User: The target is an LTXXQ motif family protein from Bowmanella: MRSFAKKLLLPLTIGLSLSAAVQAKEPPRGPMFKMFDELQLSAQQRQDIRTLFKQGREDRQVFRQDGQLLREQKQAVIEAADWDQQAALALLSEEMTARRAAMWARAQMDQAVWNLLTESQREVWAEMQEEGFDRPERTPFNGRWLRKLDLNEAQQQALSELQAQAKMSREKNQDIRERFAEQQLALIEQGGLTEQAWTSLYEQYQSQFQAAALEGLKQRHGFYHLLTAEQQAKLEQFKQRHKARKDRSHPGRLRQ

The starting nanobody is: QVQLQESGGGLVQAGGSLRLSCAASGSDIILKPAGWYRQAPGKQRELVAHSTSRGRAEYADSVKGRFTISRDNAKNTVYLQMNSLKPEDTAVYYCNADIKRYGGGADEYWGQGTQVTVSS

Predicted structure:
Amino acid sequence: MRSFAKKLLLPLTIGLSLSAAVQAKEPPRGPMFKMFDELQLSAQQRQDIRTLFKQGREDRQVFRQDGQLLREQKQAVIEAADWDQQAALALLSEEMTARRAAMWARAQMDQAVWNLLTESQREVWAEMQEEGFDRPERTPFNGRWLRKLDLNEAQQQALSELQAQAKMSREKNQDIRERFAEQQLALIEQGGLTEQAWTSLYEQYQSQFQAAALEGLKQRHGFYHLLTAEQQAKLEQFKQRHKARKDRSHPGRLRQ
Amino acid sequence: QVQLQESGGGLVQAGGSLRLSCAASGSDIILKPAGWYRQAPGKQRELVAHSTSRGRAEYADSVKGRFTISRDNAKNTVYLQMNSLKPEDTAVYYCNADIKRYGGGADEYWGQGTQVTVSS
């Protein structure tokens, strides 16, 4: 549910700095334009927040390079004929270390934003964070492109079973992430976000995060090997075409 | 299956009060932001009051000081206390809320509406 102001009237404000936005390789993290509108930020607050996001963008670029290597390594585990759980765990342990650092950097940025806000703005900001937790989940391993793979009846049944399992896993994992995010938000609101407090919170969830990542990777392995080699090649072609569209625009999430 | 059910409407004299209730029902659900809309005959539906999940309330100018929105999250229910009612408040009142299923995202729901009639 959107805020009261959004339900009454959506401003048609269009940012004029489109050339700067066009030069970015990825969309800005989070909805900065939404934050500026809903919080009614002062000019000074906007300036300070832009500086924070610029610094965070530089930090994300480092994490993005690490993410590319890990994606390649995970794809190799997925493509291997046999599931190699020990190799998967090793990669996911590396991924969790990088993700932990990124998550802490994000929490620090959220605290820095919080510190710039007035009390009334903080209440709206917290509500925006909570609304972000409530986005509908997509069904895993689903899409109209599946029809183009020409799955036989045995493959369709196996896919249906995988989809059901993956949906249950995603719902459970969303609850885990939401509980973590709610407690992190509470630390920020109470003025208790220190590295020690955050580390203690993260460690309460670390094994669940790792179990979720392992389960997801194993499901991707199962999906890949449900397909024939010809179907795997078609899937790769669809992924490359889909990635190219997303890189040029934001077709699904930002369309109205 | 998730539903919103309004209650508490009726006929009341000007200056009177009514309390509307909107209860969300379903297994393993959480009531998120919720509000009340109204639609008088021949007019467009308008927002009356809105409550965030945290209970922060916002009101249309026409009802400020007379209406109070509140919520009971344990019962997944939102209320609209309407005091000092005027004939201009006559309308069908609709509940609108985001409802989250445990393990899923939140979706928007509407109630079927309850009639409020304020006589002179």

How does it sit?

Reply: Structures and outcomes here are computed predictions, judged at the interface rather than measured. With each chain numbered sequentially, the binder's CDR2 meets an acidic target patch of Glu123, Glu127, Glu130 and Glu189. CDR3 spans target Asp134, Asp175, Glu178 and Arg179, CDR1 also reaches Asp134, and the framework rests against the target's N-terminus.

User: In CDR3, Ala106 packs against target Asp134, and their backbones hydrogen-bond. Does A106P favour binding or disfavour it?

Reply: The prediction disfavours it. No reliable pose emerges, plausibly because proline lacks the backbone NH that can donate a hydrogen bond. The starting design remains our reference, the best so far.

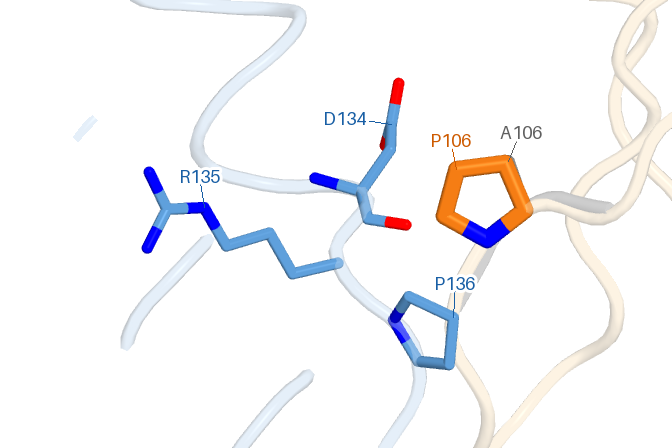
A106P beside target Asp134, Arg135 and Pro136, with the old side chain gray, the new orange and target residues blue. In every panel, a dashed line is a polar contact in that particular model; only those that persist from model to model count as bonds in the text.

User: CDR2's Arg56 salt-bridges target Glu127, while CDR3's Asp98 and Glu108 graze target Arg2 and Lys7. Does R56H+D98N+E108N disrupt association?

Reply: Yes, modelled association is disrupted, and the binder's placement becomes uncertain. Losing the salt bridge could explain it, though no mutation is isolated.

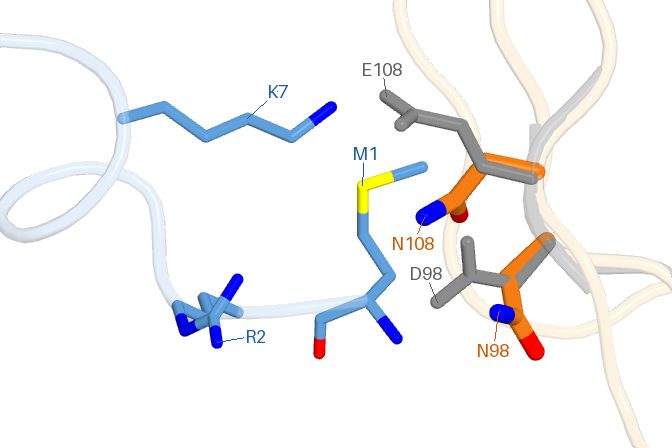
D98N and E108N near target Met1, Arg2 and Lys7.

User: CDR3's Ile99 has no stable target contact. True or false: the I99V candidate is predicted to bind less tightly than the reference.

Reply: False; predicted binding is roughly equal. Valine makes no lasting contact either, so the missing methyl probably matters little. Ile99 stays.

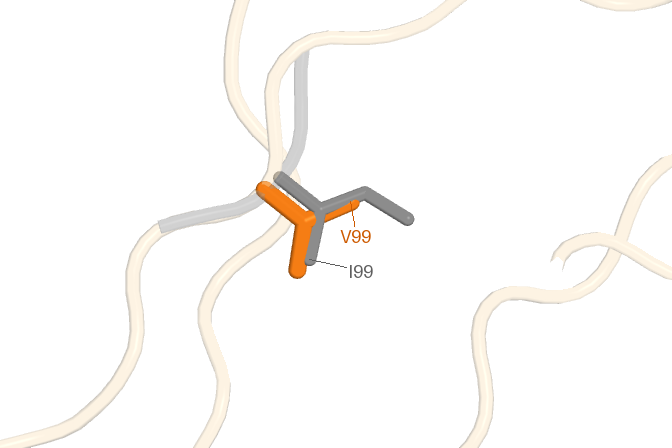
I99V, with no target residue close enough to show.

User: In CDR3, Asp98 brushes target Arg2, and Gly105 skims target Asp134, Arg135, Pro136 and Gln174. Does D98S+G105V outperform the reference?

Reply: No, it is predicted to underperform, with no dependable pose. Valine may crowd the target loop, but either mutation could be responsible.

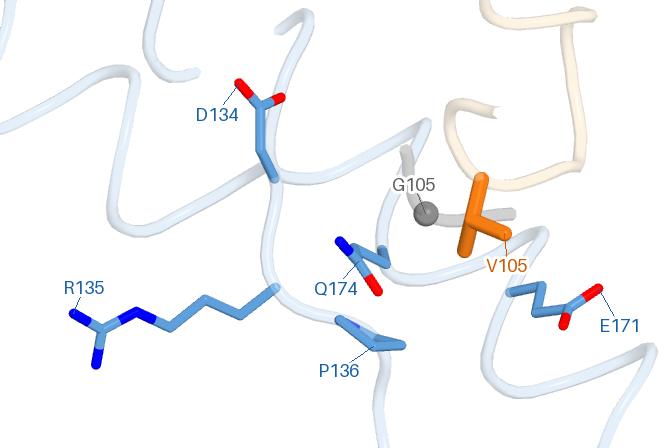
G105V beside target Asp134, Arg135, Pro136, Glu171 and Gln174.

User: In CDR2, His50 rests on target Phe4 and Tyr59 has no steady partner, while CDR3's Asp98 grazes target Arg2. Does H50R+Y59M+D98M favour binding or disfavour it?

Reply: It favours predicted binding and becomes the reference. The pose shifts: Arg50 salt-bridges target Glu131, binder Ser53 hydrogen-bonds to target Glu130, and neither methionine holds a contact. A more positive binder may suit this acidic surface, but no single mutation can take the credit.

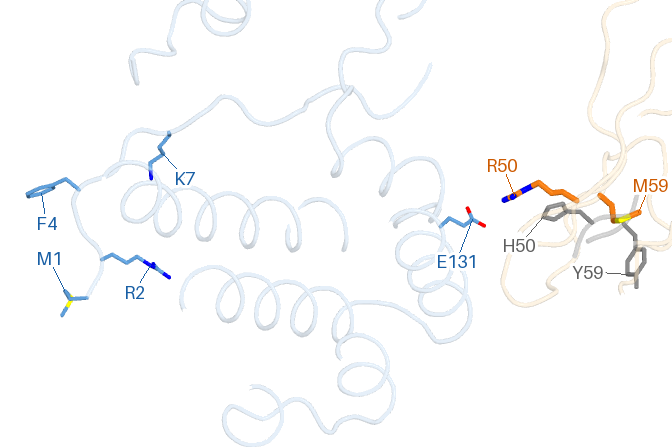
H50R and Y59M with target Phe4, Lys7 and Glu131.

User: CDR2's Arg54 salt-bridges target Glu123, Glu130 and Glu189. In CDR3, Lys100 pairs with target Glu178 and Asp107 brushes target Pro136. Does R54L+K100E+D107E disrupt association?

Reply: Yes, predicted association is severely disrupted. No convincing pose remains, probably because two positive anchors disappear and Glu100 would face another acid.

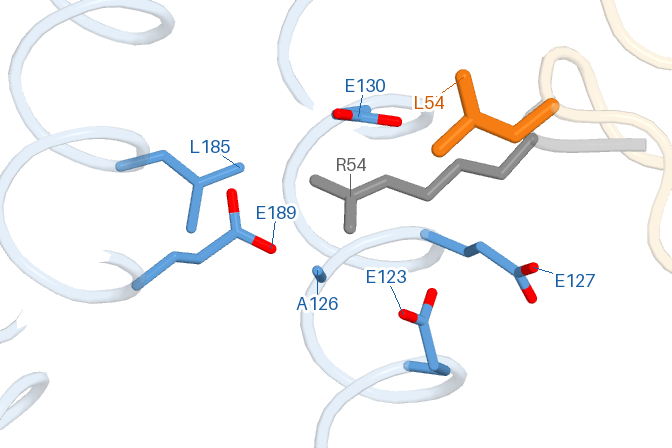
R54L among target Glu123, Glu127, Glu130 and Glu189.

User: True or false: R56L alone, replacing the CDR2 arginine paired with target Glu127, is expected to weaken binding.

Reply: True, computed binding is much weaker. The candidate finds no clear placement, suggesting that this salt bridge, which leucine cannot make, anchors CDR2.

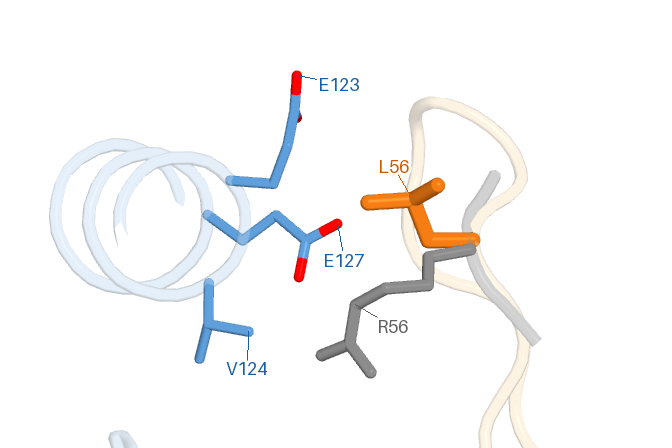
R56L beside target Glu123, Val124 and Glu127.

User: CDR3's Gly104 lightly touches target Glu171, Gln174 and Glu178. Does G104R outperform the reference?

Reply: Yes, it outperforms in the prediction and is carried forward. Arg104 salt-bridges Glu171, despite lying near target Lys167. In the shifted pose, binder Lys100 gains bridges to target Asp134 and Glu182, while some packing elsewhere is lost. The added charge pairs probably outweigh those costs.

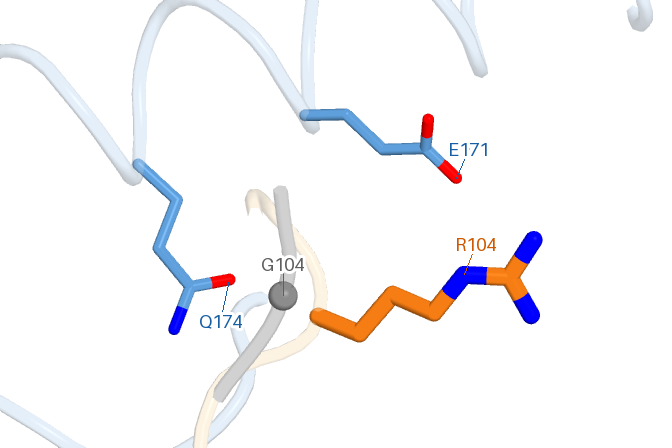
G104R beside target Glu171 and Gln174.

User: CDR2's Arg50 pairs with target Glu131. Does reverting it with R50H favour binding or disfavour it?

Reply: Neither, it seems from the prediction. The pose shifts and histidine returns to target Phe4, perhaps trading one useful contact for another. The reference keeps Arg50, though its bridge looks dispensable.

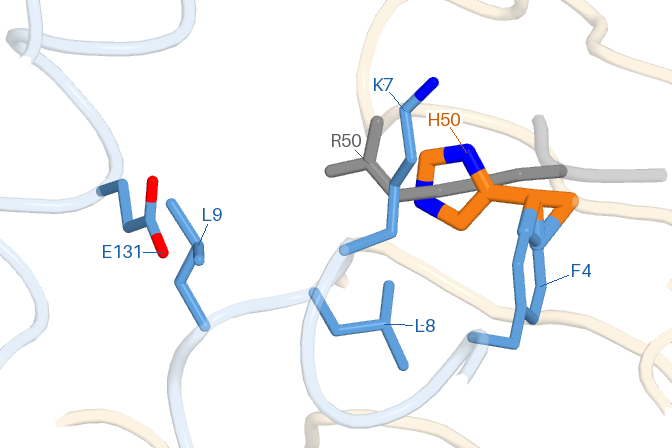
R50H with target Phe4, Lys7, Leu8 and Glu131.

User: In CDR3, Tyr102 lies against target Asp175 and Asp107 grazes target Pro136. Does Y102R+D107Y disrupt association?

Reply: No, modelled association is promoted, giving a new reference. Arg102 salt-bridges target Glu182 and packs against Asp175 and the like-charged Arg179, while Tyr107 rests on Pro136. The pose shifts, adding hydrogen bonds from binder Arg54 to target Glu127 and from binder Lys100 to target Phe133's backbone. Arg50 loses its bridge, and Lys100 releases Glu182. Both charge pairing and ring packing may contribute.

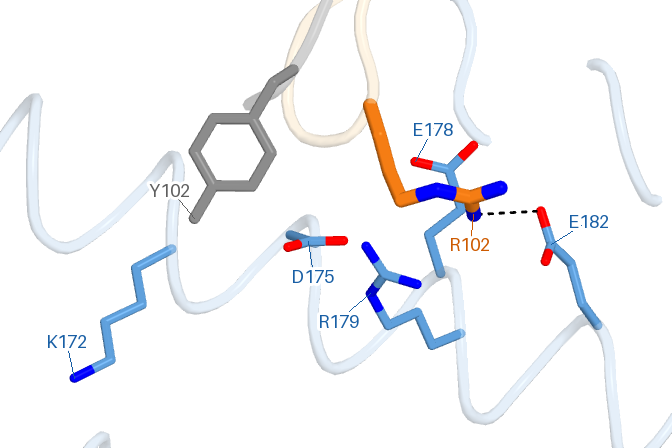
Y102R beside target Asp175, Glu178, Arg179 and Glu182.

User: CDR3's Arg102 now bridges to target Glu182, and Gly105's backbone hydrogen-bonds to target Glu137. True or false: R102L+G105H is predicted to bind less tightly.

Reply: True, far less tightly in the model, with no trustworthy pose. Leucine cannot form the bridge, and histidine may not fit where glycine does.

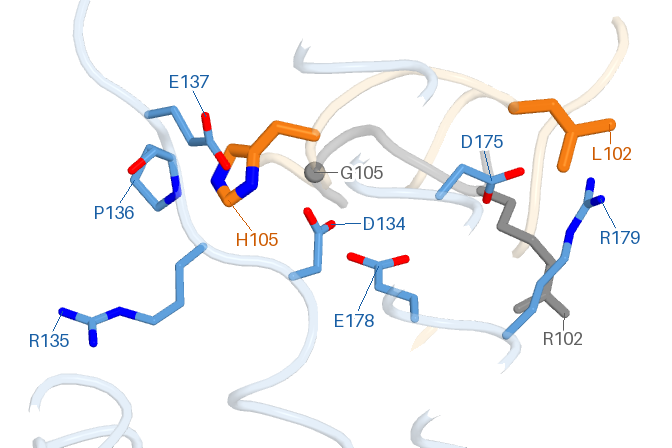
R102L and G105H with target Asp134, Glu137, Asp175 and Arg179.

User: G105I changes only that glycine, the partner of target Glu137. Does it outperform the reference?

Reply: No, it is predicted to underperform badly. Isoleucine merely skims the target loop, and the pose shifts. The Glu137 bond goes, along with hydrogen bonds from binder Arg54, Lys100 and Ala106. This position probably needs glycine's small size or flexibility.

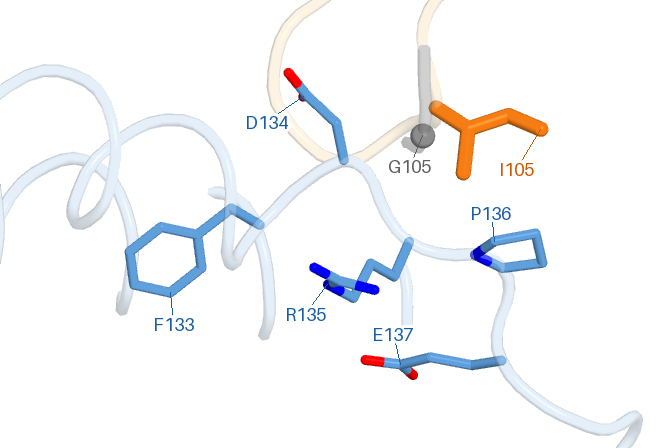
G105I beside target Phe133 through Glu137.

User: In CDR2, Thr52 hydrogen-bonds to target Glu127 and Arg54 grips the surrounding glutamates. In CDR3, Gly103's backbone bonds to target Glu178. Does T52D+R54K+G103A favour binding or disfavour it?

Reply: It strongly disfavours computed binding. The binder sits differently: Asp52 has no stable partner, Lys54 pairs with target Asp175, and Ala103 meets target Glu127 and Glu130. Aspartate may repel the acidic patch, and lysine may not reproduce arginine's network, but the effects cannot be separated.

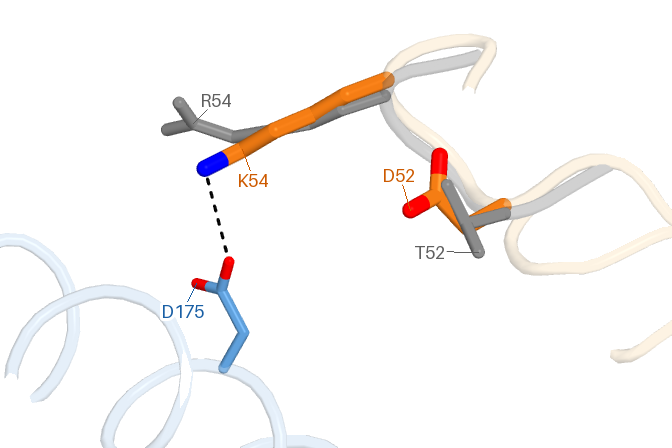
T52D and R54K with target Asp175.

User: CDR2's Met59 holds no target contact. Does M59Y disrupt association?

Reply: No, predicted association is essentially unaffected. Tyrosine also lacks a partner, which probably explains the tolerance, although binder Lys100 gains packing against target Asp134. Met59 stays.

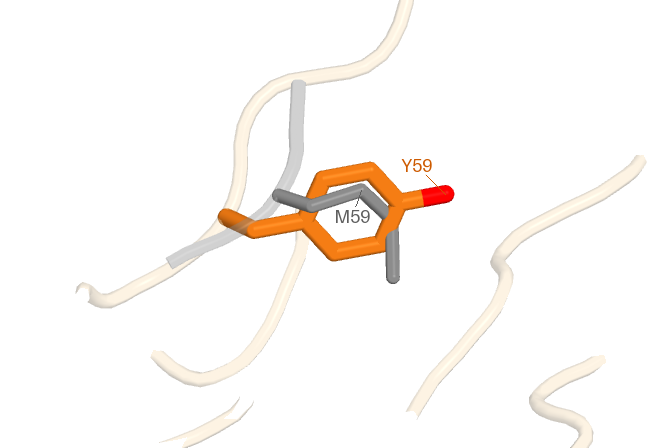
M59Y, with no target residue close enough to show.

User: CDR2's Ser53 brushes target Glu127 and Glu130, while CDR3's Arg102 engages target Asp175, Arg179 and Glu182. True or false: S53N+R102L is expected to bind less tightly.

Reply: True, modelled binding is weaker. Asn53 keeps serine's light contacts, but Leu102 holds none, and binder Arg54 and Lys100 lose hydrogen bonds. Losing Arg102 is the likelier cause, though it is not isolated.

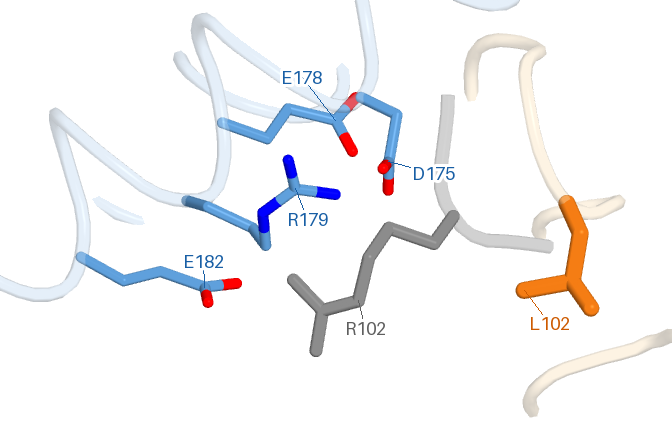
R102L beside target Asp175, Glu178, Arg179 and Glu182.

User: CDR2's Arg54 bridges target Glu123, Glu130 and Glu189, and CDR3's Arg104 pairs with target Glu171. Does R54F+R104K outperform the reference?

Reply: No, its predicted binding falls far short, and no pose is reliable. Lysine preserves the charge at 104, so a neutral ring amid glutamates is the stronger suspect.

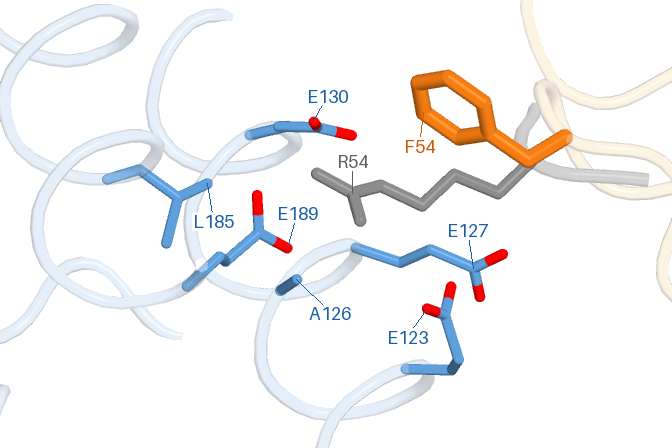
R54F among target Glu123, Glu127, Glu130 and Glu189.

User: CDR2's Arg56 pairs with target Glu127, and CDR3's Gly103 bonds to target Glu178. Does R56S+G103S favour binding or disfavour it?

Reply: The prediction heavily disfavours it. In a different pose, Ser56 grazes target Glu171 and Ser103 lies against target Glu123. That fits the loss of an Arg56 anchor, though replacing glycine may also hurt.

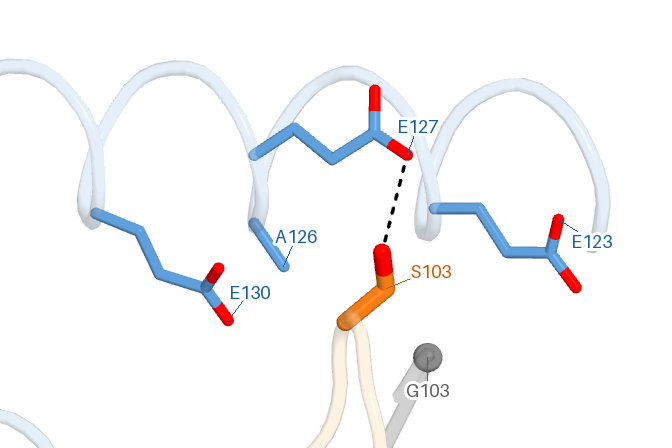
G103S with target Glu123, Ala126, Glu127 and Glu130.

User: Which design is best overall?

Reply: The candidate carrying H50R+Y59M+D98M+Y102R+G104R+D107Y. It is predicted to bind far better than the start, with moderate confidence in its interface.

Its sequence is: QVQLQESGGGLVQAGGSLRLSCAASGSDIILKPAGWYRQAPGKQRELVARSTSRGRAEMADSVKGRFTISRDNAKNTVYLQMNSLKPEDTAVYYCNAMIKRRGRGAYEYWGQGTQVTVSS

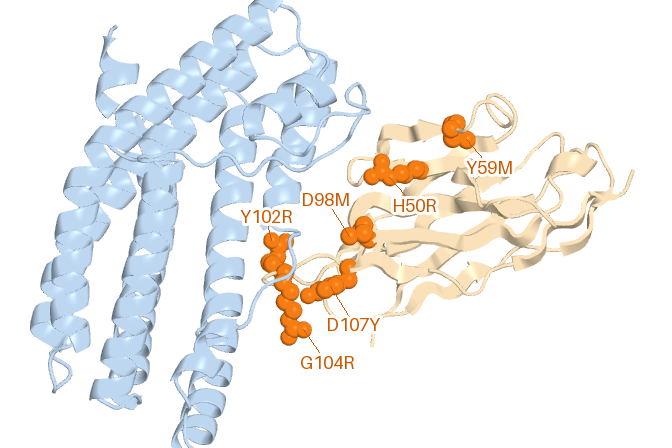
The final complex, with the target pale blue, the binder pale orange and side chains that differ from the start as orange spheres.

User: What does this target want from a binder?

Reply: The predictions favour positive side chains facing its acidic helices. In CDR2, that means Arg54 among target Glu123, Glu130 and Glu189, with Arg56 and the small, polar Thr52 on target Glu127. In CDR3, Lys100, Arg102 and Arg104 pair with target Glu178, Glu182 and Glu171, respectively.

Along the target loop, they favour a close fit: binder Lys32 and Ala106 against Asp134, Gly105's backbone at Glu137, and Tyr107's ring on Pro136. Binder positions 50, 59 and 99 tolerate the alternatives tried.

They disfavour losing Arg56, bulk at 105 and proline at 106. Replacing Arg54, Arg102 or Gly103, or putting acids at 52 or 100, also looks unfavourable, though that evidence comes only from combined mutations.